Biochemist: The target is a bacterial BlaI/MecI/CopY family transcriptional regulator: MSKKDIPNLSPANFEIMKIVWEKGEATINDVVEAINAKRVDKLRRTTIQVQMNRLEEYGWLKHRKEGRTFYYTAVIEKQKTRRDIVMDIKERVFSGSPTELVKCLFDSSDLKPEDIKELRQLLDKYDKE

The starting antibody Fv, with heavy (HC) and light (LC) chains each numbered sequentially, is: VH: QVQLQESGPGLVKPSQTLSLSCTVSGGSLDAEIGEYSWIRQYPGKGLEWIGYIDDDDETDYNPSLKSRITISQHTSENQFSLKLNSVTVADTAVYYCARTYVDEETGKLTAIWGQGTMVTVSS VL: QSVLTQPPSASGSPGQSVTISCTGTSSDAGYFIYVSWYQHHPGKAPKLIISEDTKRASGVPDRFSGSKSGNTASLTVSGLQAEDEAEYYCSSIPFDSPDVFGGGTKLTVL

Co-folded model of the target and the binder:
């Protein structure tokens, strides 16, 4: 039946995936450096290695070995993941209504005038042939 | 298949340096990603982590012991070592070495321990 | 900030189930904390039973199981046998140094 890969992607797993998508190909050390650059309390290399192996078990990553080094690449695309998350939220929280989801974003009052202008241009683009 | 064996003196005098070695057989220290640790157990007490060294020579030590510890790799001899300076009776314990790694075949986090060696600190 | 607390002892009769708890200090790092369980018969090397919260090590019978919920990990030994009498330690792969062991639980088979 339907796979639930996206709903099961924990914050930690998503953080690792973002790094791999950004780099295209990453070693464990590349991921360790990127994660720990933003942390006061550093994560151990072994902890991150275990999580990357879990992501490979889940089908999100694959690796190739060159010498003693593992190079990881993403199996699941960034944009597919983004689409799946947005669609899941729309269905679970907004009863399938894209209008209610967008209204929630506007009601947040986080949007700047530049954001509004860009959104208007985007809507105009989809209206045209 | 990988086995670890501790070696070193059974008796050390107070204020001296305790030196232990752990010999790895059935594998190479630098063949795979992993951590090599020292752990000890005071008689009748639980386990206390001392520190580790990984395959890239990175180390981390128990803060309570950090000023007295040096852990080193000796890859040509397929060994890693513990030096603990300025020992006291409180350092009397069974000392274990261990390897923690992710098994390439199973993908599981795995740990293998040595049999332990008793070290007594006494005059 | 990991401090792992275990009960000092546990007991059960042959054939019964016993659960040993391991409770850590709650933290934002719940993402990357993995708990292992070791069985230690005095005079022998400690033996890994469970890693990564729930994964049995190779050769470990399926009557040993691990779970984790929130900041509490549990080791359950079902079908208790005489050779299960040992000390059991939880440990974390810490996101902060140092590595942490629980205080250990002496399991007695009655």
């Amino acid at each position: 039946m339907s796979k639930k890969d996206i709903p099961n992607l924990s914050p930690a797993n998503f953080e690792i995936m973002k790094i791999v998508w950004e780099k295209g190909e990453a070693t464990i050390n590349d991921v360790v450096e990127a994660i720990n650059a933003k942390r006061v309390d550093k994560l151990r290399r072994t902890t991150i290695q275990v999580q990357m192996n879990r992501l490979e078990e889940y089908g999100w990553l694959k690796h190739r070995k060159e010498g003693r080094t593992f190079y990881y690449t993403a199996v699941i695309e960034k944009q597919k993941t983004r689409r799946d998350i947005v669609m899941d939220i729309k269905e679970r929280v907004f009863s399938g209504s894209p209008t209610e989801l967008v209204k929630c974003l506007f009601d947040s009052s986080d949007l700047k005038p530049e954001d509004i202008k860009e959104l208007r241009q985007l809507l105009d683009k989809y209206d045209k042939e | 298949q990988v086995q670890l064996q501790e070696s070193g003196p059974g008796l050390v005098k107070p204020s001296q340096t305790l030196s232990l070695s752990c010999t790895v057989s059935g594998g190479s220290l630098d063949a795979e990603i992993g951590e090599y640790s020292w752990i000890r157990q005071y008689p009748g007490k639980g386990l206390e982590w001392i520190g580790y060294i990984d395959d890239d020579d990175e180390t981390d030590y128990n803060p309570s012991l950090k000023s007295r510890i040096t852990i080193s790799q000796h890859t040509s001899e397929n060994q890693f070592s513990l030096k603990l300076n300025s020992v006291t009776v409180a350092d009397t314990a069974v000392y274990y070495c261990a390897r923690t790694y992710v098994d390439e075949e199973t993908g599981k986090l795995t740990a293998i321990w040595g049999q332990g060696t008793m070290v007594t600190v006494s005059s | 900030q990991s401090v792992l607390t275990q009960p000092p002892s546990a007991s059960g009769s042959p054939g019964q189930s016993v659960t040993i708890s391991c409770t850590g200090t709650s933290s934002d790092a719940g993402y990357f904390i993995y708990v292992s369980w070791y069985q230690h018969h005095p005079g022998k090397a400690p033996k890994l039973i469970i890693s990564e919260d729930t994964k049995r090590a190779s050769g470990v019978p399926d009557r040993f199981s691990g779970s984790k919920s929130g900041n509490t990990a549990s080791l359950t030994v079902s079908g208790l046998q005489a050779e299960d009498e040992a000390e059991y330690y939880c440990s974390s792969i810490p996101f902060d140094s140092p590595d942490v062991f629980g205080g250990g639980t002496k399991l007695t088979v009655l």

Structural biologist: All structures and effects here are computed predictions, untested by experiment.

Biochemist: What does HC D56→Y + HC E104→T + HC G107→L + LC D99→S do?

Structural biologist: Predicted affinity increases, making this the incumbent. In CDR-H2, HC Y56 trades a salt bridge to target R45 for packing against it and a hydrogen bond to target N29. In CDR-H3, HC L107 reaches target F70, which HC T104 now only grazes. Salt bridges from HC 104, HC D55, LC 99 and LC E52 also disappear. New packing may outweigh them, but no edit is isolated.

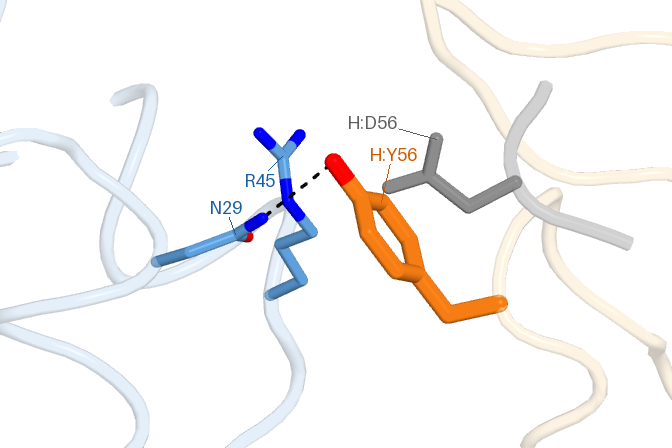
HC D56→Y with target N29 and R45; close-ups show old side chains in gray, new ones in orange and target residues in blue. Throughout, dashed lines are the polar contacts of just the one model drawn; only those that persist from model to model count as bonds in the text.

Biochemist: And HC G34→A on top of that?

Structural biologist: It comes out ahead in the prediction and becomes the incumbent. Neither residue touches the target steadily, and HC D30 loses a backbone hydrogen bond to target R68, so contacts don't explain the gain. Alanine may restrict CDR-H1's flexibility.

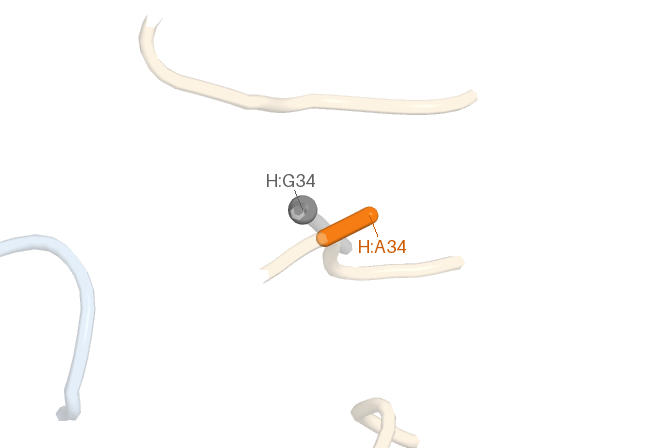
HC G34→A, with no target residue near enough to draw.

Biochemist: How about LC Y31→R + LC S99→P?

Structural biologist: Predicted affinity decreases, so both are dropped. In CDR-L1, LC Y31 lies against target A12 and L43 and hydrogen-bonds to target E15; arginine keeps none of this. In CDR-L3, proline still touches target R44 but cannot make the hydrogen bond serine forms in the incumbent. Either loss could matter.

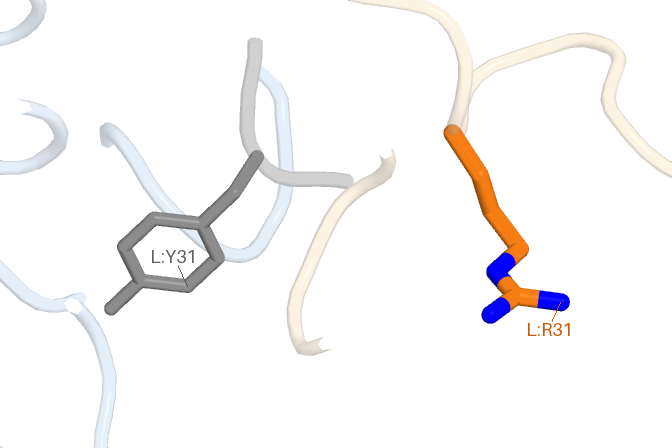
LC Y31→R, old binder overlaid on the new pose, with no target residue within drawing range.

Biochemist: What about HC A31→S alone?

Structural biologist: That is expected to hurt, and alanine stays. HC A31 in CDR-H1 makes a backbone hydrogen bond to target R68, whereas serine hardly reaches it. Since the backbone makes that bond, the side chain probably matters through loop placement.

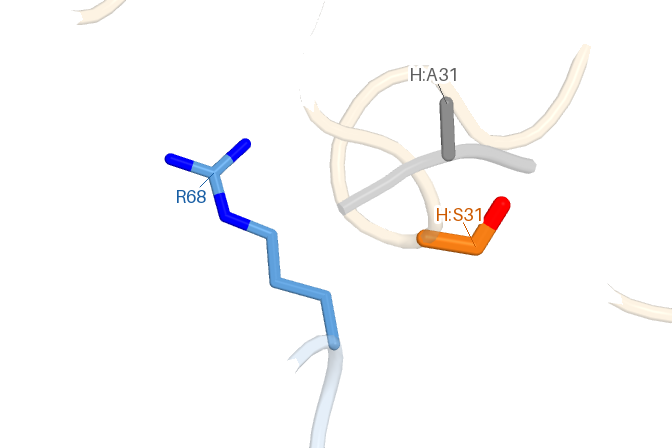
HC A31→S with target R68, old binder overlaid on the new pose.

Biochemist: And HC E32→R + HC E58→Y?

Structural biologist: Predicted affinity is far lower, so the incumbent stands. HC E32 hydrogen-bonds through its backbone to target R68, touches target T69 and bonds to target F70's backbone. Arginine merely rests against target R68 and F70, bringing positive charge to a basic area. HC Y58 in CDR-H2 gains packing on target K42 but removes another acid. Both edits may contribute.

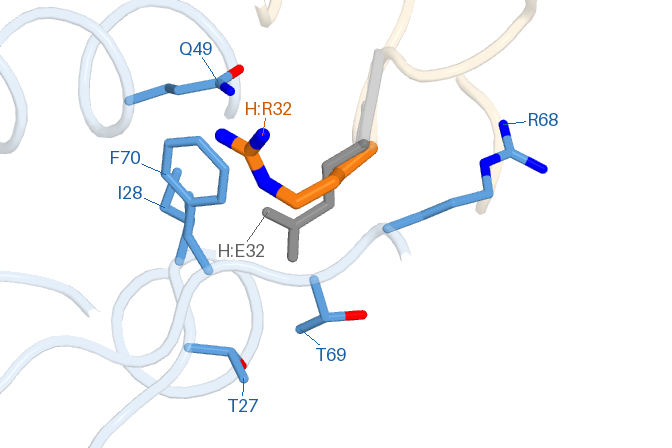
HC E32→R with target T27, I28, Q49, R68, T69 and F70.

Biochemist: What happens with HC L29→I?

Structural biologist: The prediction is essentially unchanged, and leucine stays. Isoleucine forms a backbone hydrogen bond to target R68, which leucine only brushes, while HC D30 and T104 pick up target K65. Extra modelled contacts need not mean higher predicted affinity.

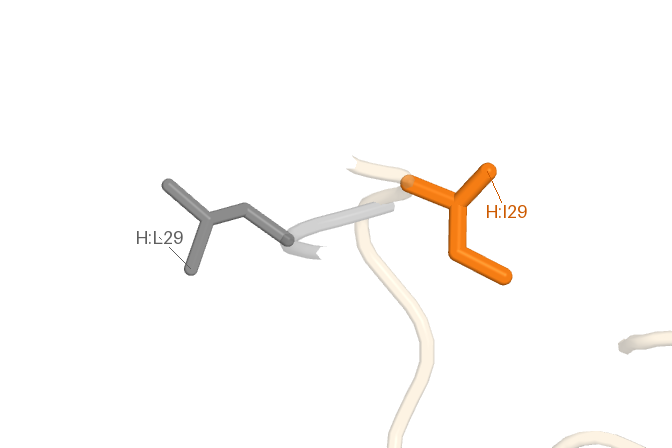
HC L29→I, old binder overlaid on the new pose, with no target residue close enough to show.

Biochemist: And HC E35→Q + LC D96→Q?

Structural biologist: This design is level in the prediction and isn't kept. HC Q35 retains the hydrogen bond to target T46 but loses the salt bridge to target R44, which HC D60 picks up. LC Q96 hydrogen-bonds to target D41, where aspartate had no stable contact. The changes may offset each other.

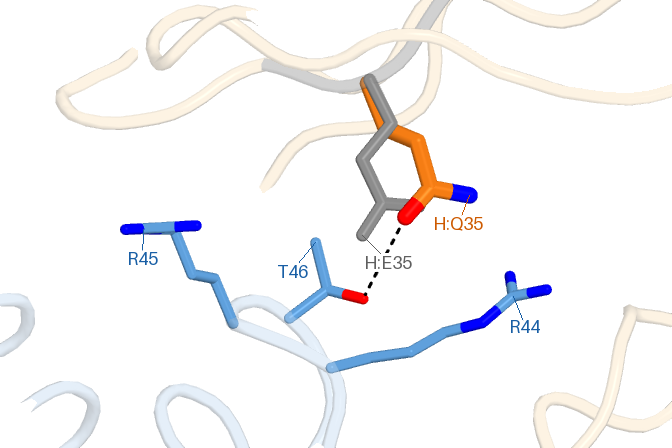
HC E35→Q with target R44, R45 and T46.

Biochemist: What of HC I33→Y + HC E105→F + LC Y34→R + LC S99→P?

Structural biologist: Predicted affinity decreases sharply, and all are discarded. No reliable binding arrangement emerges, so new contacts can't be read. In the incumbent, HC I33 fits against target I28 and R45, LC Y34 covers target T47, V50 and R54, and LC S99 bonds to target R44; HC E105 has no lasting contact. Disturbing several contact sites together may be too much.

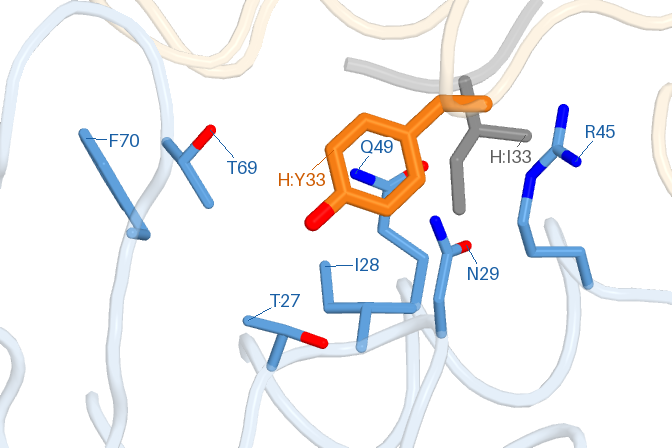
HC I33→Y with target T27, I28, N29, R45, Q49, T69 and F70.

Biochemist: How does HC S28→N + HC V102→K + LC G30→Y + LC I93→N fare?

Structural biologist: Predicted affinity barely moves, so the incumbent remains. HC K102 keeps valine's packing on target Q49 and adds a hydrogen bond to target N53. LC Y30 reaches target P11, and LC N93 adds a hydrogen bond to target R44. However, HC N28 loses serine's faint touch on target R68, and HC L109 leaves target V50, perhaps cancelling the gains.

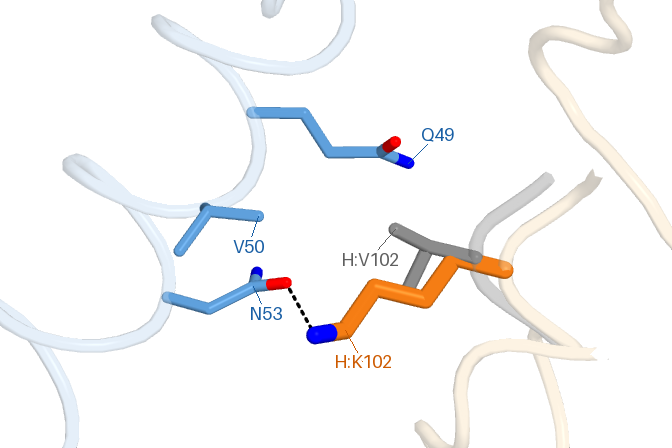
HC V102→K with target Q49, V50 and N53.

Biochemist: And LC Y34→R + LC S99→E?

Structural biologist: The pair comes out behind in the prediction and is set aside. LC E99 turns serine's hydrogen bond with target R44 into a salt bridge, but LC R34 keeps only target V50, losing T47 and R54. Replacing an aromatic ring with positive charge near target R54 is a plausible cause, though it isn't isolated.

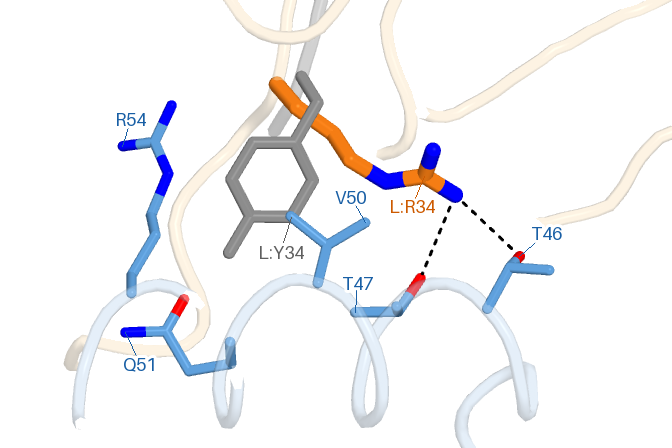
LC Y34→R with target T46, T47, V50, Q51 and R54.

Biochemist: What does LC F95→Y do?

Structural biologist: It is computed to be unfavorable, so phenylalanine stays. Both rings sit against target L43, leaving the result unexplained by contacts. The added hydroxyl may be crowded, or shed water without finding a partner.

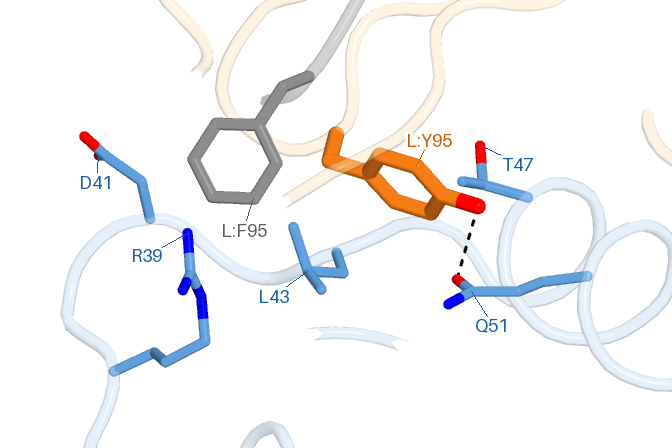
LC F95→Y with target R39, D41, L43, T47 and Q51.

Biochemist: And HC S28→D + HC Y52→S + LC Y34→Q + LC D96→S?

Structural biologist: Predicted affinity is about the same, and none is adopted. HC S52 gives up tyrosine's packing on target R44, HC E35 loses its bond to target T46, and LC S96 only skims target R39. Possibly compensating, HC D28 makes a backbone hydrogen bond to target R68 and HC D60 pairs with target R44. LC Q34 retains target V50 and R54, so a ring there seems dispensable in this combination.

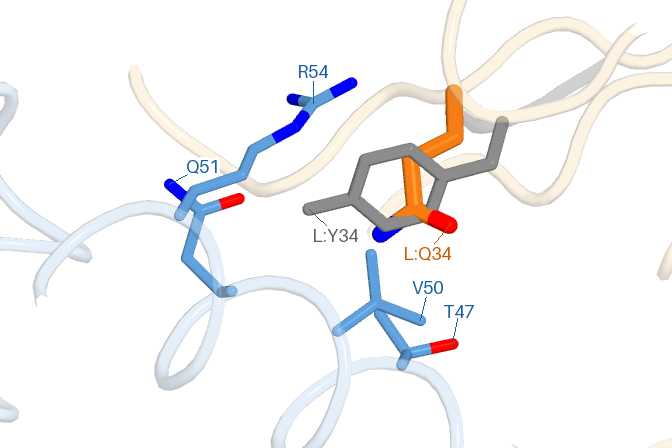
LC Y34→Q with target T47, V50, Q51 and R54.

Biochemist: How about HC A31→D + HC E32→H?

Structural biologist: Predicted affinity is lower, leaving the incumbent in place. Like serine, HC D31 loses the backbone bond to target R68. HC H32 keeps its own but loses target T69 and F70, and HC I33 slips off target R45. This suggests CDR-H1 needs precise seating, which an acid near an arginine doesn't ensure.

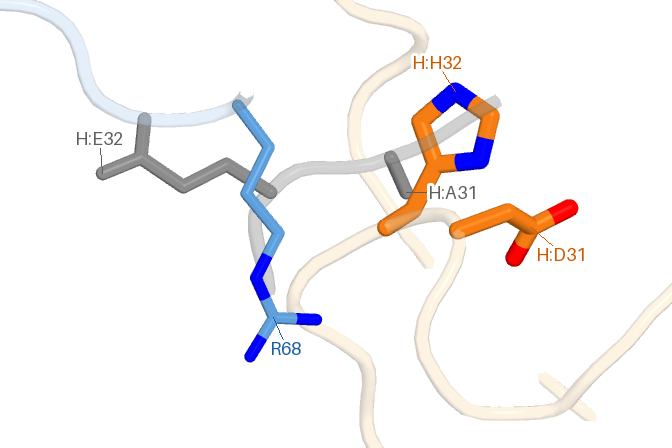
HC A31→D + HC E32→H with target R68, old binder overlaid on the new pose.

Biochemist: And HC E58→D + LC I93→M?

Structural biologist: Together they are expected to help, and both join the incumbent. The shorter HC D58 forms a salt bridge with target R45, which glutamate scarcely touches. Flexible LC M93 extends isoleucine's packing on target R44 to T46, while LC E52 replaces LC D53 as target R54's salt-bridge partner. A closer fit seems likely, though the credit can't be divided.

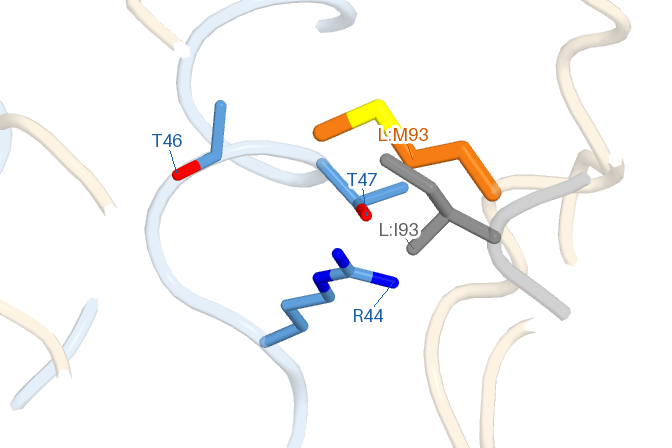
LC I93→M with target R44, T46 and T47.

Biochemist: Which design is best overall?

Structural biologist: That one, carrying HC G34→A + HC D56→Y + HC E58→D + HC E104→T + HC G107→L + LC I93→M + LC D99→S. Its predicted affinity is far higher than the start's, with moderate confidence in the modelled interface: VH: QVQLQESGPGLVKPSQTLSLSCTVSGGSLDAEIAEYSWIRQYPGKGLEWIGYIDDYDDTDYNPSLKSRITISQHTSENQFSLKLNSVTVADTAVYYCARTYVDTETLKLTAIWGQGTMVTVSS VL: QSVLTQPPSASGSPGQSVTISCTGTSSDAGYFIYVSWYQHHPGKAPKLIISEDTKRASGVPDRFSGSKSGNTASLTVSGLQAEDEAEYYCSSMPFDSPSVFGGGTKLTVL

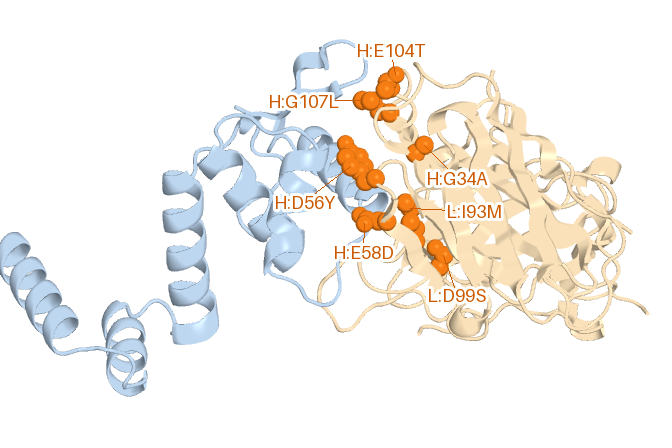
The final complex, with the target pale blue, the binder pale orange and side chains differing from the start as orange spheres.

Biochemist: So what does this target want from a binder?

Structural biologist: The predictions favor well-placed acids combined with packing around target R44 and R45. HC E35, D54 and D58 supply salt bridges, HC I33, Y52, Y56 and LC M93 supply packing, and LC S99 adds a hydrogen bond. Some of these appear exchangeable, and more acid is not automatically better.

Elsewhere they favor aromatics at LC 31 and 95 against target L43, tyrosine or possibly glutamine at LC 34 over target V50 and R54, and nonpolar HC L107 and L109 against target F70 and V50. CDR-H1 fares best with alanine at HC 31 and 34, and glutamate at HC 32 bonding to target F70's backbone.

The clearest things to avoid are serine at HC 31 and tyrosine at LC 95, each computed to be unfavorable alone. Arginine at HC 32, LC 31 or LC 34, histidine at HC 32, aspartate at HC 31 and proline at LC 99 are also suspect, though they appear only alongside other edits.